# An antibody Fv against the helices and loops of cyanobacterial eIF-1

The site on translation initiation factor 1 (eIF-1/SUI1) from Cyanophyceae posed a problem of mixed chemistry. Its helices placed leucine and isoleucine among glutamines and lysines, with loops alongside, so a binder had to cover nonpolar surface while leaving polar groups access to water or a partner. Every structure here, and every gain or loss, was a computational estimate rather than a measurement.

Target sequence: MTKNRVVYREFGVPEEDDSDNNVVDLPPQQQNPRIQVTRRGKGGKTVTEVTGFQTTPENLAKLTKQLKNQCGTGGTSKEQAIEIQGDCSQKILQILLGLGYKAKISGK

Starting Fv: VH: QITLKESGPTLVKPTQTLTLTCTFSGFSLDTDPFPVSWIRQPPGKALEWLASIDFLDYKAYNPSLKSRLTVTKDTSKNQVVLTMTNMDPVDTATYYCARAEYPSFAYWGQGTLVTVSS VL: DIQMTQSPSSLSTSVGDRVTITCRASQDIDTGLAWYQQKPGKAPKLLIYDASTLQSGVASRFSGSGSGTDFTFTISSLQPEDVATYFCQQGEPPPVTFGQGTKLEIK

The predicted pose of the binder on its target:
Amino acid sequence: MTKNRVVYREFGVPEEDDSDNNVVDLPPQQQNPRIQVTRRGKGGKTVTEVTGFQTTPENLAKLTKQLKNQCGTGGTSKEQAIEIQGDCSQKILQILLGLGYKAKISGK
Amino acid sequence: QITLKESGPTLVKPTQTLTLTCTFSGFSLDTDPFPVSWIRQPPGKALEWLASIDFLDYKAYNPSLKSRLTVTKDTSKNQVVLTMTNMDPVDTATYYCARAEYPSFAYWGQGTLVTVSS
Amino acid sequence: DIQMTQSPSSLSTSVGDRVTITCRASQDIDTGLAWYQQKPGKAPKLLIYDASTLQSGVASRFSGSGSGTDFTFTISSLQPEDVATYFCQQGEPPPVTFGQGTKLEIK
């Protein structure tokens, strides 16, 4: 287990800014997440990336957990984006629309 | 099998606060991405949407009634609670809870008639 | 705020007749419209969502069409059990508005 013990820090890297100065939590109807499927992910695997959230890390994590469960696959979140393994774009779109987000699949 | 049921007082006096509880089963507002809404219907009149709450605790309110409405949830009890202040005889209606399933409401409680009179 | 106007407000016709009810939205809602049936003392029952998609378990004599602002609900051959009030709905997710309803009776 290299849980948090395998924390690789590059020496000389500045400490991060205090992001609490920019706490954002907009209602879903004011958020326009974009869904994109790519095949140039790790090892050429297909991933579905959702970007453009403007919400708290807690809500993003809860949403990520639900998207993973509904898609039956793995995923992660960071900043204002979610990444789900595989092509789950249509199911993710329907879930986000049902929650009130103005979501779209990019590039149709 | 998804079910919802409304409970609370059937008679309130003008100016009092109404509190209604929706108890549901077959889904969870902690994990499932399907909002629960409150909708009312005065006798012989159109349905009127009141409020919604989802698993992320996002709440939406009818703009014309927003100052009088509060919606909350208790996910451990599978309950959603509506509070409506300053009741008036024109608020006499059947109150429903319903689960949204984009873009519509596929599951409804049976409704509870609330009469507001002296 | 999007308003839904239904027509007609009431309709009386015979078993076997074709029934048509219309709904007009005050703004373009694409296909985001649902139709409900409500019998006296009962909660609404979803019949059609997304303008034209039949809900599971709903009889095929019910249908819907339209997009943008003008929508139509049709019962191809009226049955005695279809006596009810019918409503359109837009705006899930919120804000939600409903049409005022069409009361359907049999002569």

Numbering is sequential along each chain, and binder residues are marked VH or VL. Each round edited the best design so far, called the template.

## The VH loops and VL CDR-L3

Round 1 introduced asparagine in place of VH Tyr102, and binding was predicted to weaken. This CDR-H3 tyrosine had rested on target Leu97 and Gly98. The variant could not be placed reliably, but a short amide probably covered less of that helical surface than the ring had.

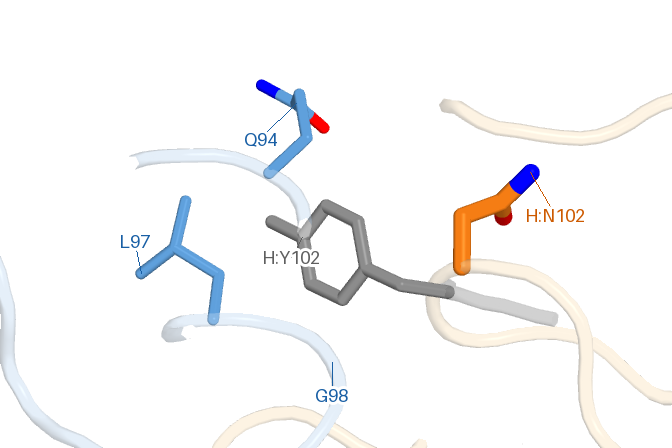
Asparagine in place of VH Tyr102, overlaid on the template pose near target Gln94, Leu97 and Gly98, with the old side chain gray, the new one orange and target residues blue. Dashes in these pictures mark polar contacts in a single prediction; the discussion ignores those that don't recur across predictions.

When valine in place of VH Pro35 and histidine in place of VH Leu56 were modeled in round 2, the complex was destabilized. The proline had only grazed target Gly98, while the leucine lay against target Asn59 and Lys62. With no dependable structure, neither edit could be singled out.

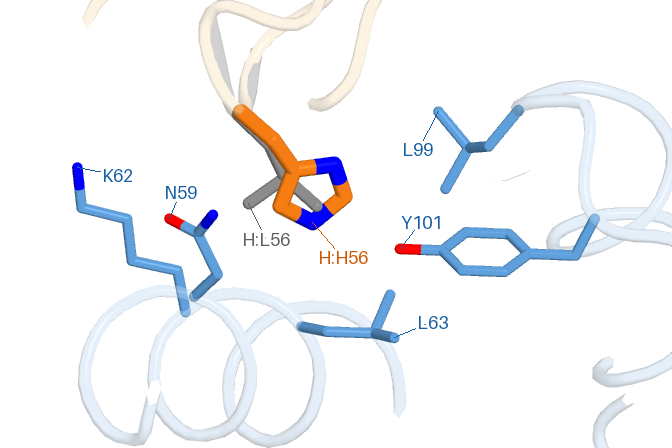
Histidine in place of VH Leu56, overlaid on the template pose near target Asn59, Lys62 and Leu63.

Round 3 tested glycine in place of VH Asp54 with valine in place of VH Leu56, and the pair was predicted to come out behind the template. In CDR-H2, the aspartate had touched target Leu99, and the leucine target Asn59 and Lys62. Shortening both may have left gaps, although the new arrangement was uncertain.

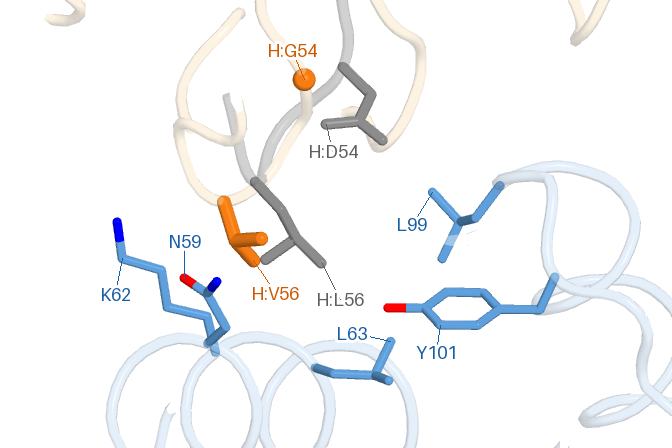
Valine in place of VH Leu56 and glycine in place of VH Asp54, with target Asn59, Lys62 and Leu99.

The round 4 variant, with proline in place of VH Tyr102, was expected to bind less tightly than the template. Its contacts were unresolved. Proline has little reach and restricts the backbone, either of which could have cost the contact with target Leu97 and Gly98.

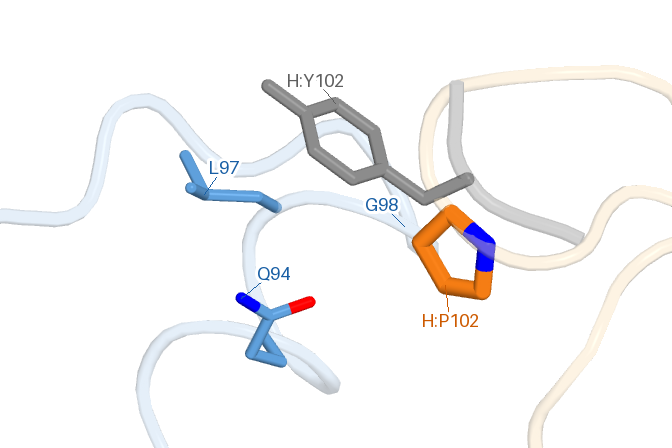
Proline in place of VH Tyr102, with target Gln94, Leu97 and Gly98.

For round 5, with leucine in place of VH Pro33 and lysine in place of VH Leu56, the computed strength of binding shrank. The CDR-H1 proline had sat against target Gln66, Ile95 and Leu99. A new positive charge near target Lys62 was one possible liability, but the edits came together and yielded no trustworthy geometry.

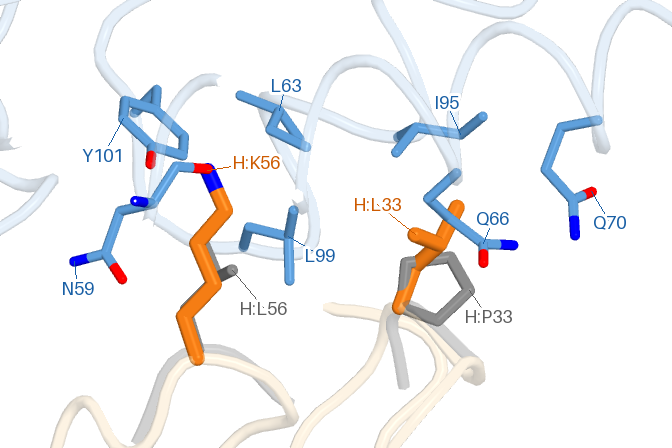
Leucine in place of VH Pro33 and lysine in place of VH Leu56, overlaid on the template pose near target Asn59, Gln66, Ile95 and Leu99.

With tryptophan introduced in place of VH Tyr102 in round 6, binding was predicted to weaken. No clear binding mode emerged. An aromatic ring alone was apparently insufficient beside target Leu97 and Gly98, and tyrosine's particular shape or hydroxyl may have mattered.

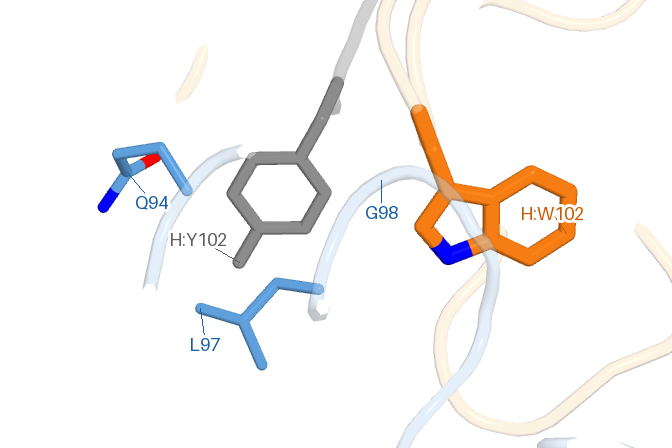
Tryptophan in place of VH Tyr102, overlaid on the template pose near target Gln94, Leu97 and Gly98.

When threonine in place of VH Pro33 was modeled in round 7, the complex was destabilized. The variant's position remained in doubt, but a hydroxyl may have been poorly suited to the nonpolar surface of target Ile95 and Leu99 that proline had covered.

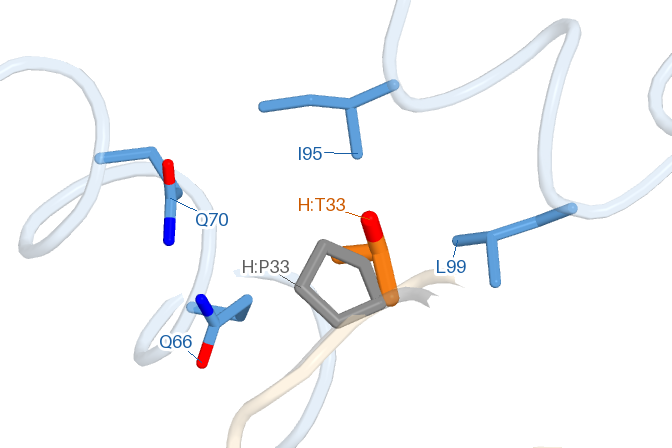
Threonine in place of VH Pro33, overlaid on the template pose near target Gln66, Ile95 and Leu99.

Round 8 tested histidine in place of VH Thr31 with phenylalanine in place of VH Leu56, and the prediction put it behind the template. The threonine had made a backbone hydrogen bond to target Gln66, and the leucine had met target Asn59 and Lys62. Either ring might have crowded the helix, though no reliable model showed this.

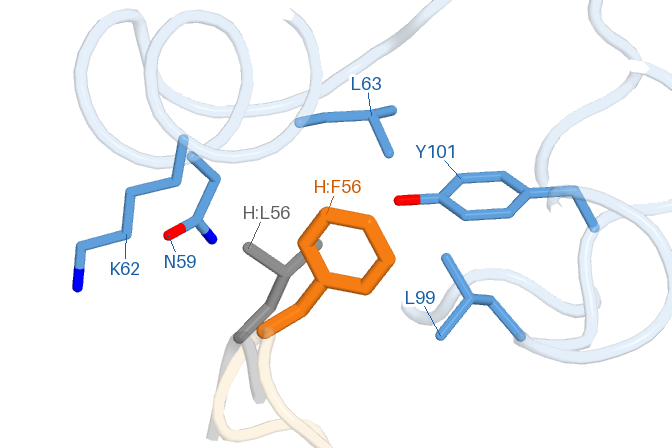
Phenylalanine in place of VH Leu56, overlaid on the template pose near target Asn59, Lys62 and Leu63.

The round 9 variant, with histidine in place of VH Pro33 and glutamine in place of VL Pro93, was expected to bind less tightly than the template. VL Pro93 had leaned on target Gly100, and VH Pro33 on target Gln66, Ile95 and Leu99. Both edits exchanged a rigid residue for a polar one, and the resulting contacts could not be assigned. The starting design remained the template.

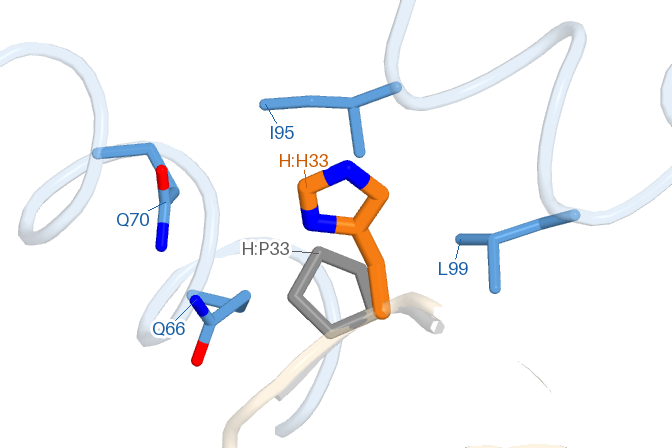
Histidine in place of VH Pro33, overlaid on the template pose near target Gln66, Ile95 and Leu99.

## The surface around target Leu97 and Leu99

For round 10, with phenylalanine in place of VL Gly32, the computed strength of binding grew. The CDR-L1 glycine had made no lasting contact, whereas the ring covered target Leu93 and Leu97, probably shielding them from water. The Fv also shifted: VH Phe34 reached target Gln70, VH Pro103 met target Leu97, and VH Tyr102 left target Gly98. This variant became the template.

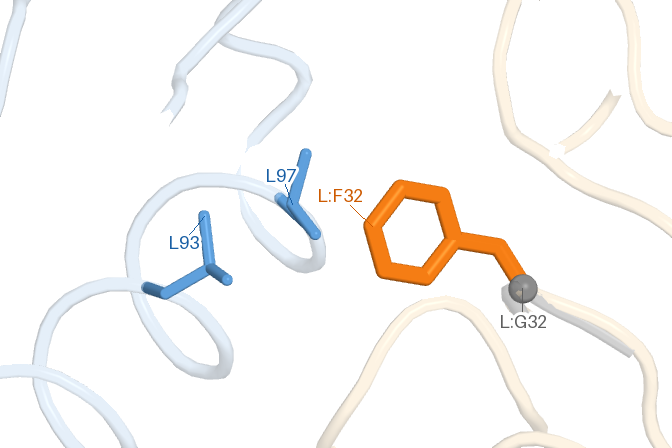
Phenylalanine in place of VL Gly32 near target Leu93 and Leu97, with the previous binder overlaid on the new pose.

Round 11 introduced tyrosine in place of VH Asp54, and binding was predicted to weaken sharply. The aspartate had lain against target Leu99, and the variant found no convincing placement. Despite that nonpolar neighbor, the position seemed to depend on aspartate's size or polarity.

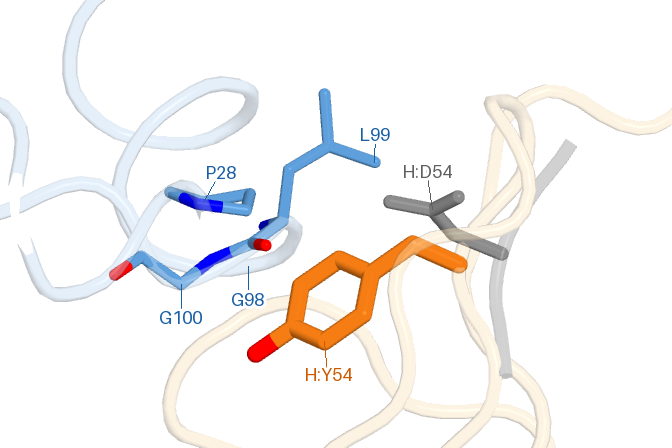
Tyrosine in place of VH Asp54, overlaid on the template pose near target Pro28, Leu99 and Gly100.

When lysine in place of VH Leu29 and asparagine in place of VH Pro35 were modeled in round 12, the complex was strongly destabilized. The proline had by then settled against target Gly98 and Leu99, while the leucine had no persistent target contact. The new geometry was undetermined, but the polar replacements may have disturbed that packing or the fold of CDR-H1.

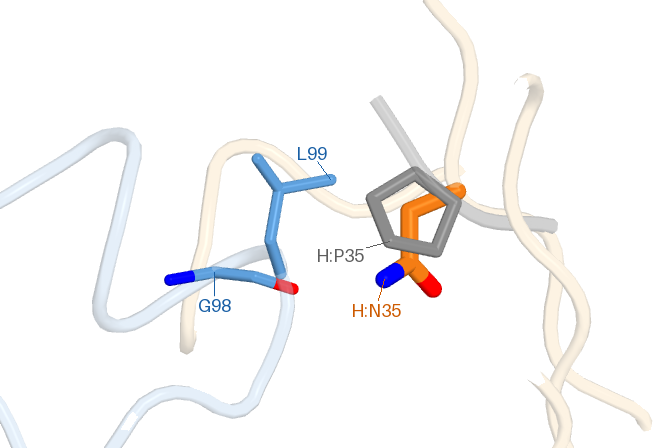
Asparagine in place of VH Pro35, overlaid on the template pose near target Gly98 and Leu99.

Round 13 tested tyrosine in place of VL Glu92, which was predicted to come out ahead of the template. The CDR-L3 glutamate had touched target Leu97, and tyrosine kept that contact while also reaching target Lys102. A neutral side chain plausibly suited the leucine better than a carboxylate did. The edit was carried forward.

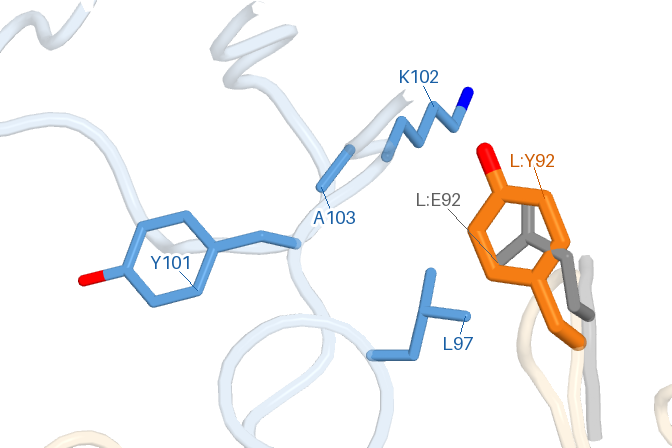
Tyrosine in place of VL Glu92, with target Leu97, Tyr101 and Lys102.

## The CDRs along the target helices

The round 14 variant, with tyrosine in place of VH Phe55, was expected to bind far less tightly than the template. The phenylalanine had nestled among target Lys62, Leu63, Gln66 and Leu99. No firm structure resulted, but so large a penalty for an added hydroxyl suggested a snug site with no room or partner for it.

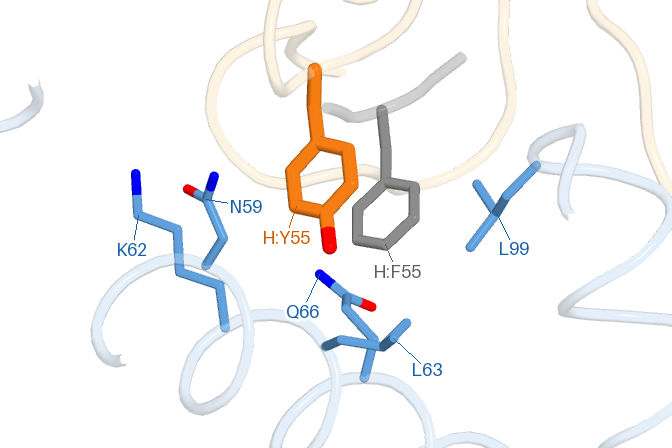
Tyrosine in place of VH Phe55, with target Lys62, Leu63, Gln66 and Leu99.

For round 15, with threonine in place of VH Pro103, the computed strength of binding grew. Both residues touched target Leu97, so that contact did not explain the gain. Neighboring VH Tyr102 newly reached target Ile95, perhaps because removing proline let CDR-H3 adjust. The threonine joined the template.

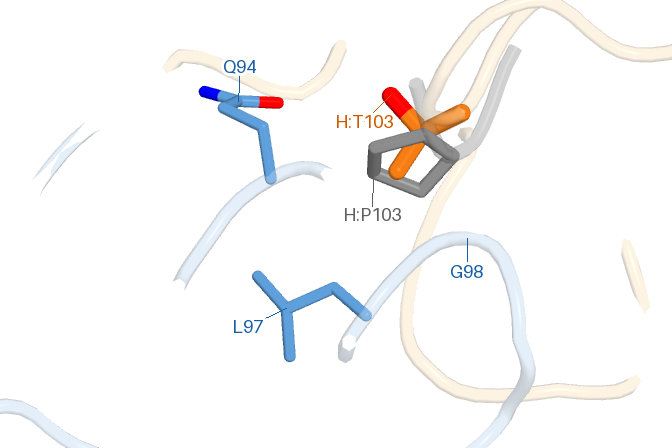
Threonine in place of VH Pro103, with target Gln94, Leu97 and Gly98.

Round 16 introduced isoleucine in place of VH Pro33 and threonine in place of VL Tyr92, and binding was predicted to improve. In this template the proline had met only target Gln66 and Gln70. Isoleucine kept both and extended to target Leu67, Ile95 and Leu99. VL Thr92 retained target Leu97 but gave up target Lys102, and VH Phe55 lost target Leu99. Fuller nonpolar packing by isoleucine was a plausible cause, though neither edit was isolated and leucine at that position had been part of a losing pair. Both edits were kept.

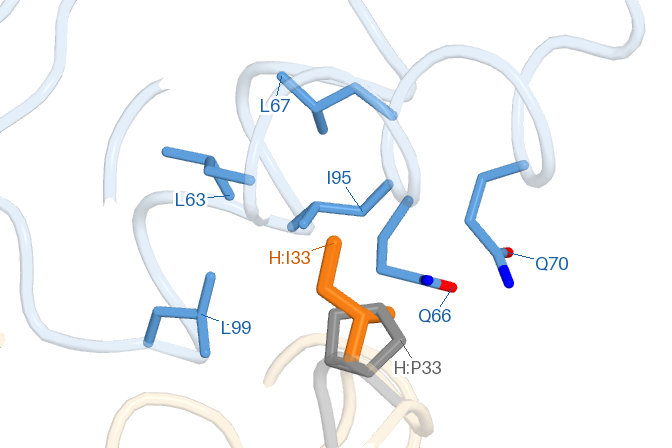
Isoleucine in place of VH Pro33, with target Gln66, Leu67, Gln70, Ile95 and Leu99.

When histidine in place of VH Tyr102 was modeled in round 17, the complex was destabilized. Tyrosine had spanned target Lys91, Gln94 and Ile95, while histidine touched only the glutamine. A new hydrogen bond from VL Asp50 to target Gln94 apparently did not repay the lost packing, and the tyrosine stayed.

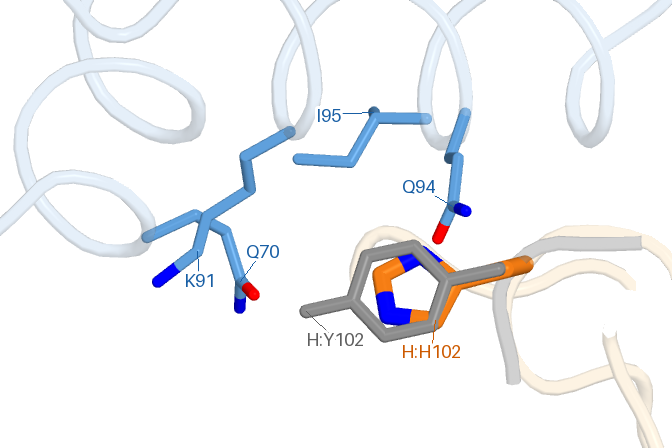
Histidine in place of VH Tyr102, with target Lys91, Gln94 and Ile95.

Round 18 tested leucine in place of both VH Asp54 and VL Phe32, and the prediction put it far behind the template. VL Leu32 held target Leu97 but lost the ring's contacts with target Leu93 and Gln94. VH Leu54 only brushed target Gln29 and Leu99, where aspartate had packed against the latter. As the Fv shifted, VH Phe34 and VH Phe55 gained target Leu99, and VL Pro93 gained target Gly100. However, VH Ile33 left target Ile95, VH Pro35 left target Leu99, and VH Phe55 left target Lys62. Reduced coverage of the helices may have explained the loss, and either edit could have caused it.

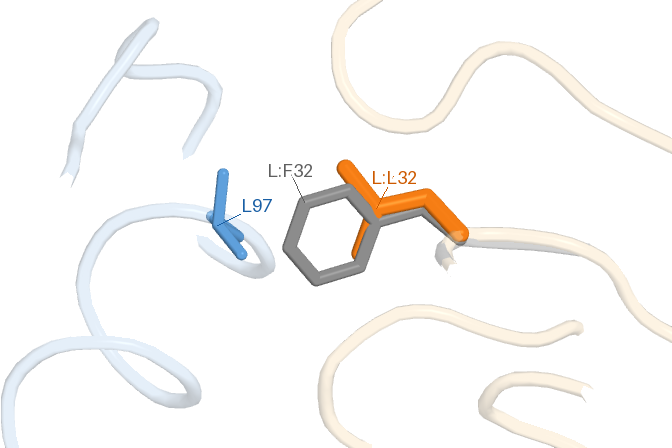
Leucine in place of VL Phe32 near target Leu97, with the previous binder overlaid on the new pose.

## The whole interface

The best design was the round 16 variant, which differed from the start by VH Ile33, VH Thr103, VL Phe32 and VL Thr92. It was predicted to bind far better than the start, and its interface was modeled with confidence.

Final Fv: VH: QITLKESGPTLVKPTQTLTLTCTFSGFSLDTDIFPVSWIRQPPGKALEWLASIDFLDYKAYNPSLKSRLTVTKDTSKNQVVLTMTNMDPVDTATYYCARAEYTSFAYWGQGTLVTVSS VL: DIQMTQSPSSLSTSVGDRVTITCRASQDIDTFLAWYQQKPGKAPKLLIYDASTLQSGVASRFSGSGSGTDFTFTISSLQPEDVATYFCQQGTPPPVTFGQGTKLEIK

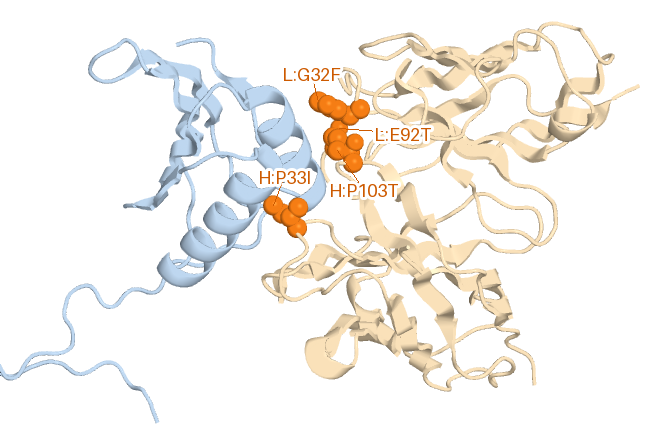
The final complex, with the target pale blue, the binder pale orange and side chains that differ from the start as orange spheres.

The predictions favored close, largely nonpolar coverage of the target helices. That meant phenylalanine at VL 32 over target Leu93, Gln94 and Leu97, and tyrosine at VH 102 along target Lys91, Gln94 and Ile95. Beside target Leu97, they favored threonine at VH 103 and an uncharged residue at VL 92. Isoleucine at VH 33 bridged target Leu67, Ile95 and Leu99, although its support came from a paired edit.

In CDR-H2, they favored keeping the small, polar VH Asp54 and the unsubstituted ring of VH Phe55. VH Thr31, VH Pro35 and VH Leu56 also seemed worth retaining, but were changed only in pairs. VH Tyr58, hydrogen-bonded to target Asp25, Thr55 and Asn59, and VL Pro94, against target Gly100, completed the modeled interface and were never varied.

The clearest changes to avoid, by these predictions, were tyrosine at VH 54 or VH 55, followed by threonine at VH 33 and every replacement tried for VH Tyr102, whether smaller or larger.